The starting design is a 64-residue minibinder that lays two helices against a helical face of a HepT-like domain-containing protein from Syntrophorhabdus sp. PtaB.Bin047. All structures and outcomes here come from computer prediction, so real binding may differ.

Target sequence: MLAPSLDVQIELDRIQKECEKLRRSHELFLAETNTETKEAYGSMMALVLHGVYAGIERVLRDIVRYFDGQLPVGSDWHAKLLVRACNPNPGVREAVISERTAAELGNLRSFSRLVESIYQSSLDFNRVSSMSERALNVVPAVINEIEGFTQSKHGPDL

Starting binder: SELEILKALLKILERGLADEMIEEIIFDFAAKVANIEFDEDETHEEKIERLREAIRRMEEEEKQ

Structure prediction before any mutation:
Amino acid sequence: MLAPSLDVQIELDRIQKECEKLRRSHELFLAETNTETKEAYGSMMALVLHGVYAGIERVLRDIVRYFDGQLPVGSDWHAKLLVRACNPNPGVREAVISERTAAELGNLRSFSRLVESIYQSSLDFNRVSSMSERALNVVPAVINEIEGFTQSKHGPDL
Amino acid sequence: SELEILKALLKILERGLADEMIEEIIFDFAAKVANIEFDEDETHEEKIERLREAIRRMEEEEKQ
């Protein structure tokens, strides 16, 4: 009964690698003074930021599906997923992440949706930079909380 | 624009300013933005040429 924990760790390692790409592209963006090059770095950074959030959401989705048996339904299921993940399911599992972490992920989710439409509207790269900094600060907490959950003996057959 | 971003990223690659991680990010971005499906066997230089070809196509389309 250890395969789900191993699969989760593989995904967390991927998220950590994406987070390092975010850190590096953020540094390049901040240091660059040439307008065209800075916009290129900003666009790269936005895409990496989207990938970081998508990776976290995928892990949370997989954990919630495994323990709860199904995902939230409806057009707002992404937001409901975060709510479900930060709340225990009595008799099934503890909360996967804290309420504070879920709130920060909610902010990243809203911004990540904006990045998906980057080709249809101007993107404010100073906002991308600010959101990247917030992501870099919250990702360690997300990883620690998920790792703590998977190492717990509270789940049935985890 | 996407074309101008891709041109700037190509310059970064051609000037040798990107380390391996930055190159990976650039090629991932180019794959999504320019709809390039890089083959697993492609070398670094082959990927750069694919990006050049994509940029040329996009430039020609803008003239239309």

On the binder's first helix, Ile5, Leu9 and Ile12 cover the target's Thr37, Ala40, Tyr41, Ser43 and Met44. On its second, Ile25, Ile26 and Phe29 gather around the target's Met44. Binder Asp19 forms a salt bridge with target Arg24, and binder Glu24 and Asp28 both pair with target Lys21. Each variant is compared with the parent sequence, meaning the best design so far.

E24K, in the second helix, is far inferior by the score. The binder's Glu24 both leans on target Lys21 and pairs with its charge. Lysine puts two positive groups together, a likely reason the model no longer places the binder reliably.

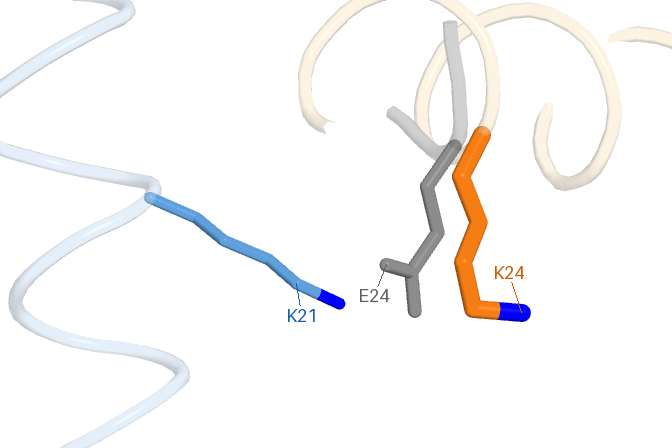
E24K beside target Lys21, with the old side chain gray, the new one orange and the target blue. The close-ups each come from a single predicted structure, whose polar contacts are dashed; only those that persist from model to model count as bonds in the text.

I22K with E24R also falls far below the parent sequence. Binder Ile22 normally rests on target Arg24 and Leu28, so both edits bring positive charge toward basic target residues. No trustworthy docking emerges, and either edit could be responsible.

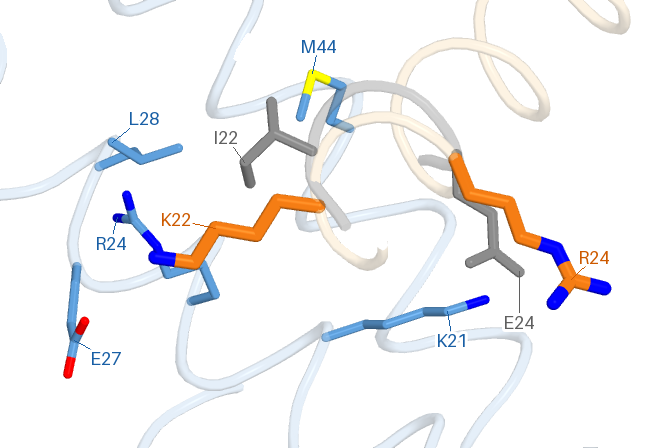
I22K and E24R laid onto the parent's pose, near target Lys21, Arg24 and Leu28.

E2L, at the start of the first helix, is superior by the score and joins the parent sequence. The glutamate lies against target Tyr119, while the leucine has no consistent partner, so contacts do not explain the gain.

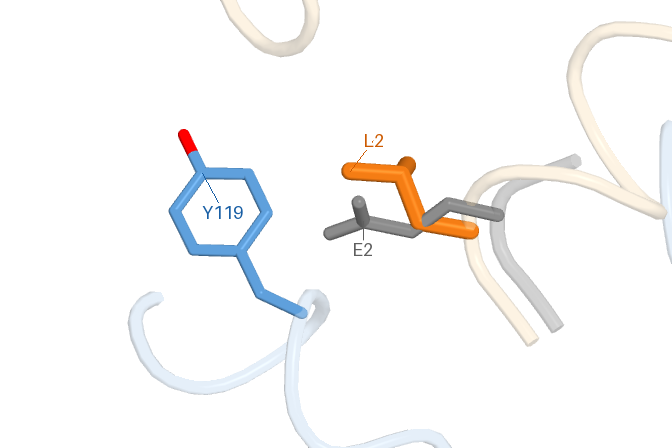
E2L with target Tyr119.

S1T gives an inferior score. The binder's terminal serine only grazes target Ser121, and threonine keeps no lasting contact. So faint a change leaves the cause unclear.

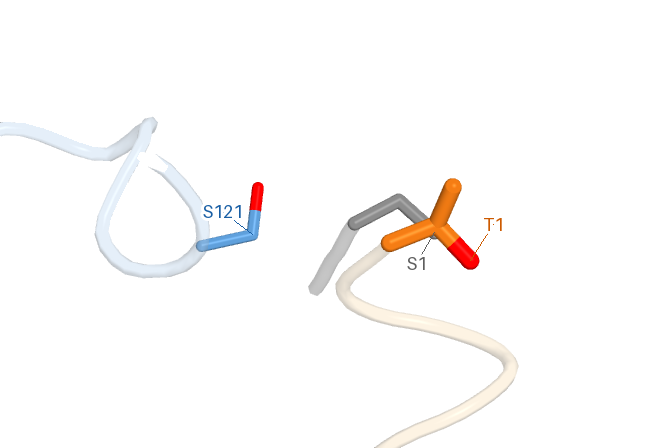
S1T with target Ser121.

Combining E24Q and F29I is inferior by the score. Neutral glutamine lets go of target Lys21, and the smaller isoleucine keeps target Met44 and Leu47 but misses Ser43. Binder Ile5 and Leu9 also leave target Ala40, and binder Lys32 leaves Leu47. A new hydrogen bond from binder Arg15 to target Thr37 and new packing of binder Ile22 on Met44 apparently cannot compensate.

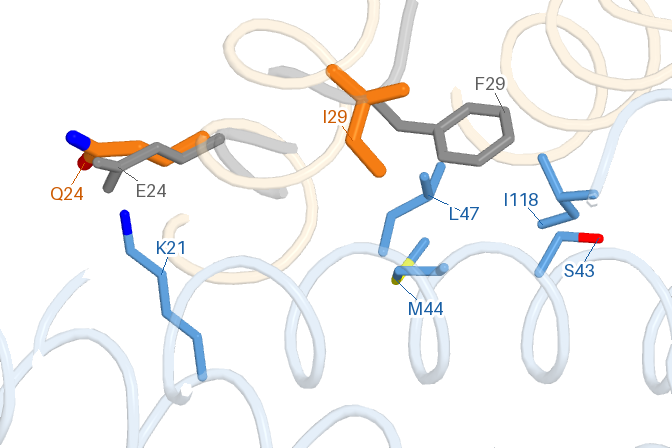
F29I and E24Q with target Lys21, Ser43, Met44, Leu47 and Ile118.

With M21N and E24R, the score is far inferior and the binder's placement becomes uncertain. Binder Met21 stretches across target Glu20, Lys21 and Arg24, whose side chains offer nonpolar stems beneath their charged tips. Short, polar asparagine probably covers these poorly, though the accompanying charge reversal could suffice to explain the drop.

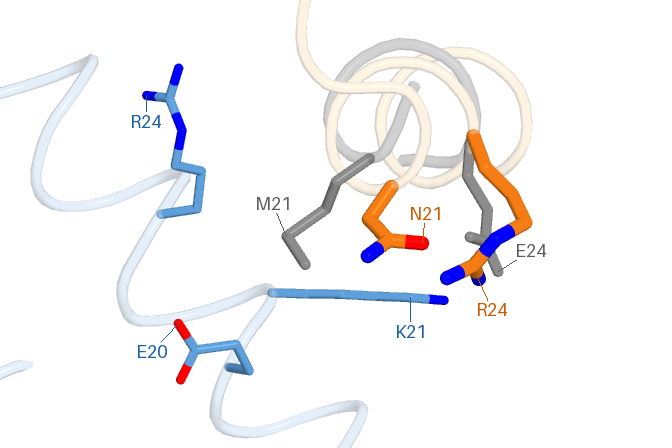
M21N and E24R laid onto the parent's pose, near target Glu20, Lys21 and Arg24.

M21H plus F29H is likewise far inferior, with no dependable binding mode. Two hydrophobic binder residues become polar rings. Histidine may be a poor substitute for Phe29 against target Met44 and Leu47, but the two edits cannot be separated.

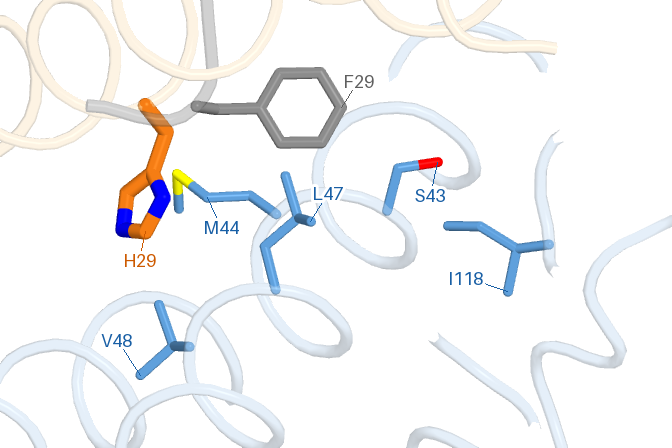
F29H with target Ser43, Met44, Leu47, Val48 and Ile118.

I22L paired with E24K scores as inferior to the parent sequence. Binder Leu22 keeps target Leu28 and trades Arg24 for Tyr41, while binder Met21 loses target Lys21. The new Lys24 still touches Lys21, so like charges replace a salt bridge. The drop is milder than for E24K alone, but the parent has also changed, so Leu22 cannot take clear credit.

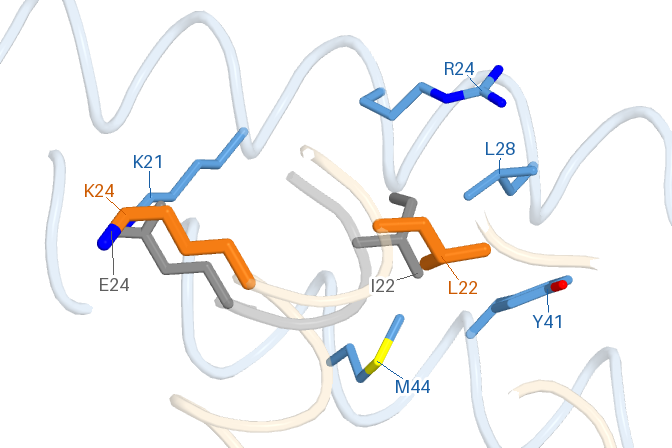
I22L and E24K with target Lys21, Arg24, Leu28, Tyr41 and Met44.

L2N together with E24L is far inferior by the score. Asparagine restores binder position 2's contact with target Tyr119, whereas Leu24 merely brushes target Lys21 and cannot pair with its charge. The missing salt bridge is a plausible cause, although this variant also gives up the favorable Leu2.

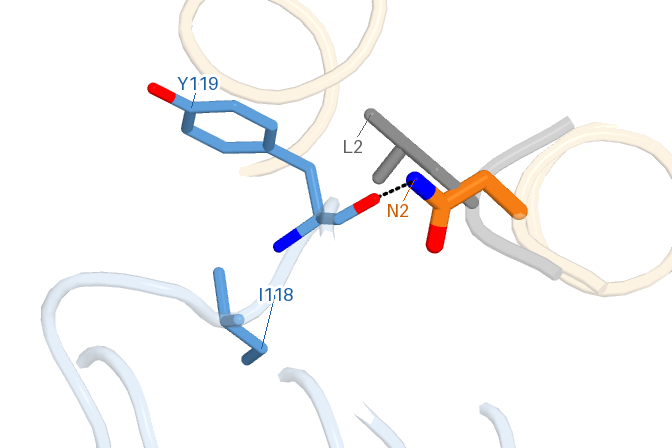
L2N with target Ile118 and Tyr119.

L9V and I12L together produce a far inferior score. In the parent sequence, binder Leu9 meets target Ala40 and Met44, and binder Ile12 meets Tyr41. Both edits preserve hydrophobicity, yet the model cannot settle on a docking. Shape may matter here, since valine is shorter than leucine and less at home in a helix.

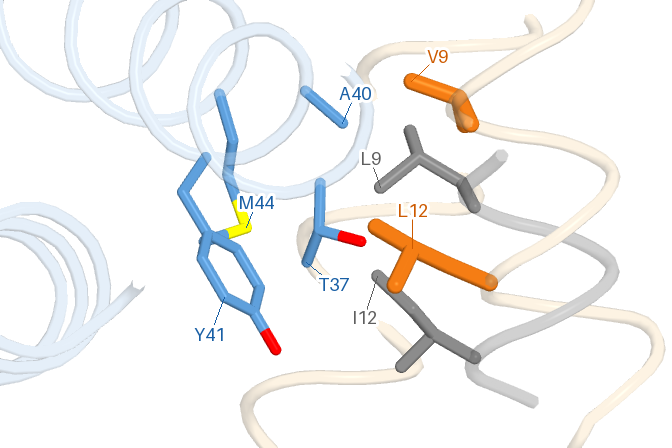
I12L and L9V with target Thr37, Ala40, Tyr41 and Met44.

A8G with E24M proves far inferior, and its placement is also unreliable. Binder Ala8 only skims target Glu36 and Ala40, but glycine could loosen the first helix. Methionine meanwhile removes the charge facing target Lys21.

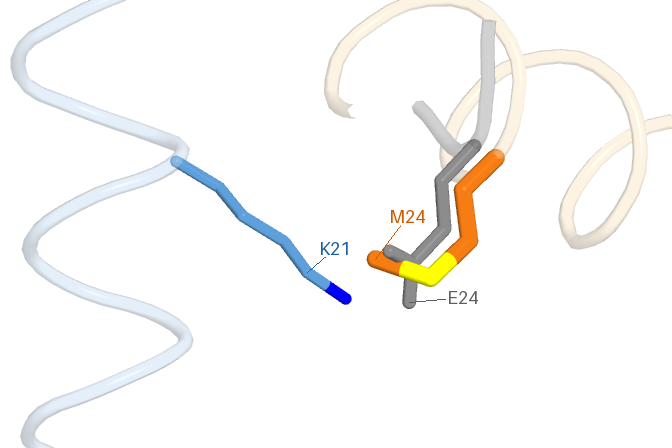
E24M with target Lys21.

M21I on its own is inferior by the score. Isoleucine retains target Arg24 but loses Glu20 and Lys21. This suggests that the position needs reach as well as nonpolar character.

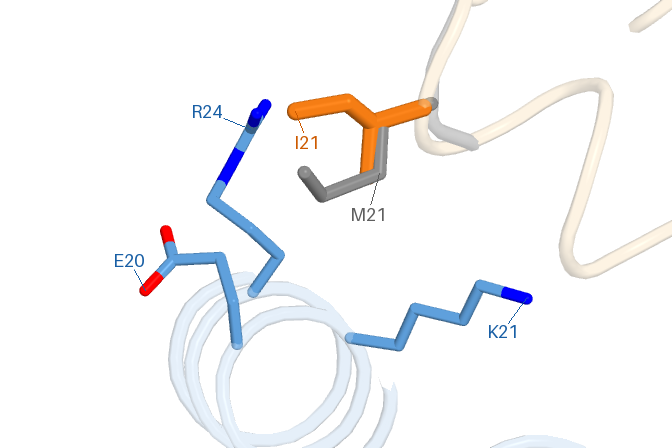
M21I with target Glu20, Lys21 and Arg24.

M21Y combined with I25A earns a superior score, and both edits are carried forward. Tyrosine spans target Glu20, Lys21 and Arg24 as methionine does, and the small Ala25 still touches Lys21 and Met44. Elsewhere, binder Leu2 reaches target Gln120, binder Ile22 reaches Ser25, and binder Glu24 gains a salt bridge to Lys17. A broad ring beside a smaller neighbor may let the helix settle more comfortably, though neither edit is tested alone.

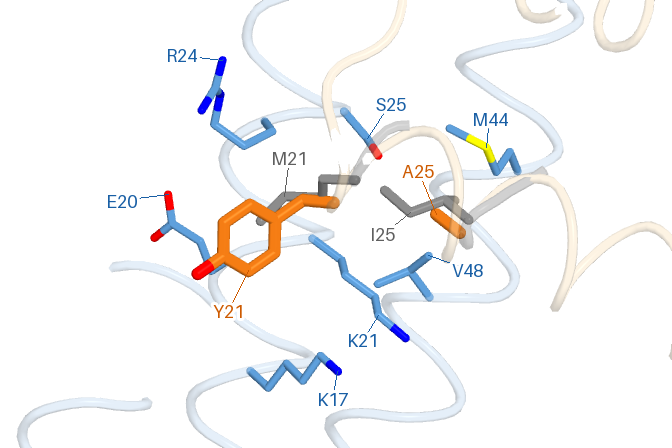
M21Y and I25A with target Lys17, Glu20, Lys21, Arg24, Ser25 and Met44.

L9M with K32L is superior by the score and becomes the parent sequence. Binder Leu9 by now touches only target Ala40, and the longer methionine takes in Met44 too. Leu32 keeps lysine's contact with target Leu47 and adds packing and a backbone hydrogen bond to Tyr119, plausibly because an uncharged side chain suits this hydrophobic patch.

The surrounding contacts shift as well. Binder Leu2 exchanges target Gln120 for a backbone hydrogen bond to Ser121, binder Ala8 meets Glu36, and binder Phe29 meets Ile118. Binder Ile5 and Ala25 lose target Ala40 and Lys21, respectively. The gain belongs to the pair of edits.

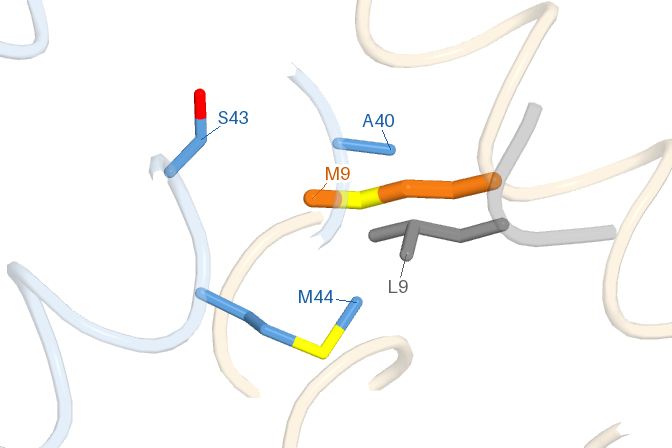
L9M with target Ala40, Ser43 and Met44.

I36A, in a binder loop, is inferior by the score. Neither side chain has a stable target contact, but binder Leu32 loses its backbone hydrogen bond to target Tyr119. Ile36 may therefore support the end of the second helix from behind.

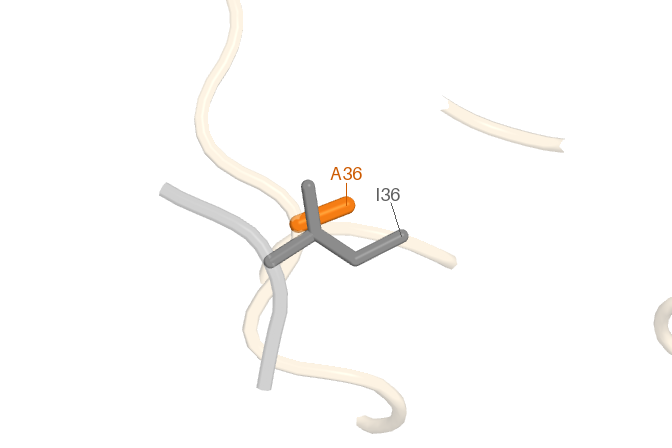
I36A, with no target residue close enough to draw.

F38Y is level with the parent sequence by the score and is not kept. Neither ring at this loop position engages the target consistently, so the added hydroxyl seems to matter little.

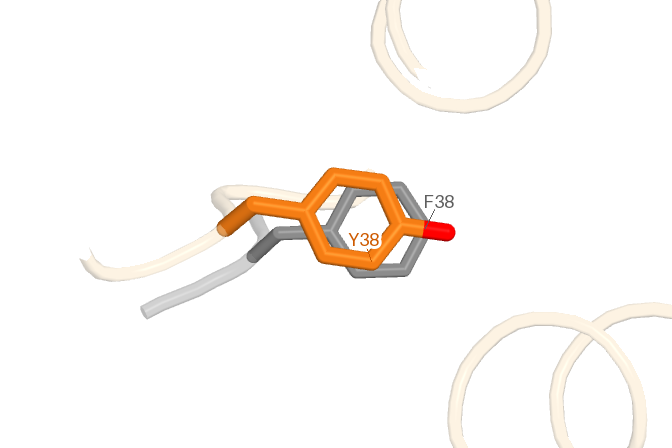
F38Y, with no target residue close enough to draw.

The best design carries E2L, L9M, M21Y, I25A and K32L. It is far superior to the start by the score, and its interface is predicted with confidence.

Final binder: SLLEILKAMLKILERGLADEYIEEAIFDFAALVANIEFDEDETHEEKIERLREAIRRMEEEEKQ

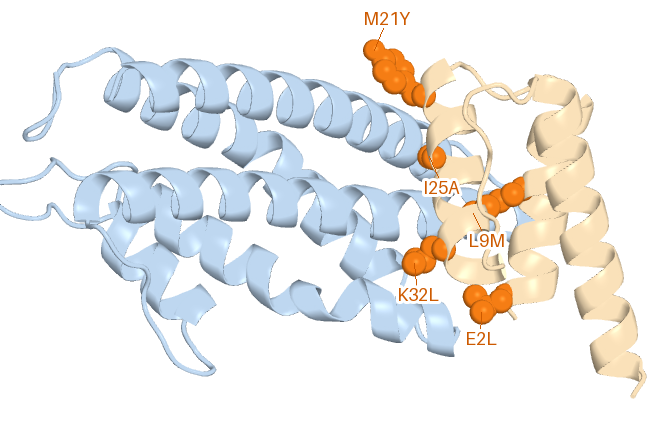
The final complex, with the target pale blue, the binder pale orange and side chains that differ from the start as orange spheres.

Against this target, the predictions favor a hydrophobic center bordered by complementary charges. Binder Met9, Ile12, Ile22, Ala25 and Ile26 cover the target surface around Ala40, Tyr41 and Met44, and Phe29 and Leu32 extend that cover to Leu47, Ile118 and Tyr119. At the border, binder Asp19 pairs with target Arg24, Glu24 and Asp28 with target Lys21, and Lys11 with target Glu36. Binder position 21 appears to need a long or broad side chain, with tyrosine favored alongside Ala25.

The predictions argue most consistently against giving up the binder's Glu24, as every variant lacking it is inferior, although only the lysine edit is tested alone. They also favor keeping Ser1, Leu2 and the loop's Ile36. With less certainty, since these edits come in pairs, they discourage polar residues at binder positions 21, 22 and 29, a smaller side chain at 29, glycine at 8, and reshaping 9 and 12 to valine and leucine.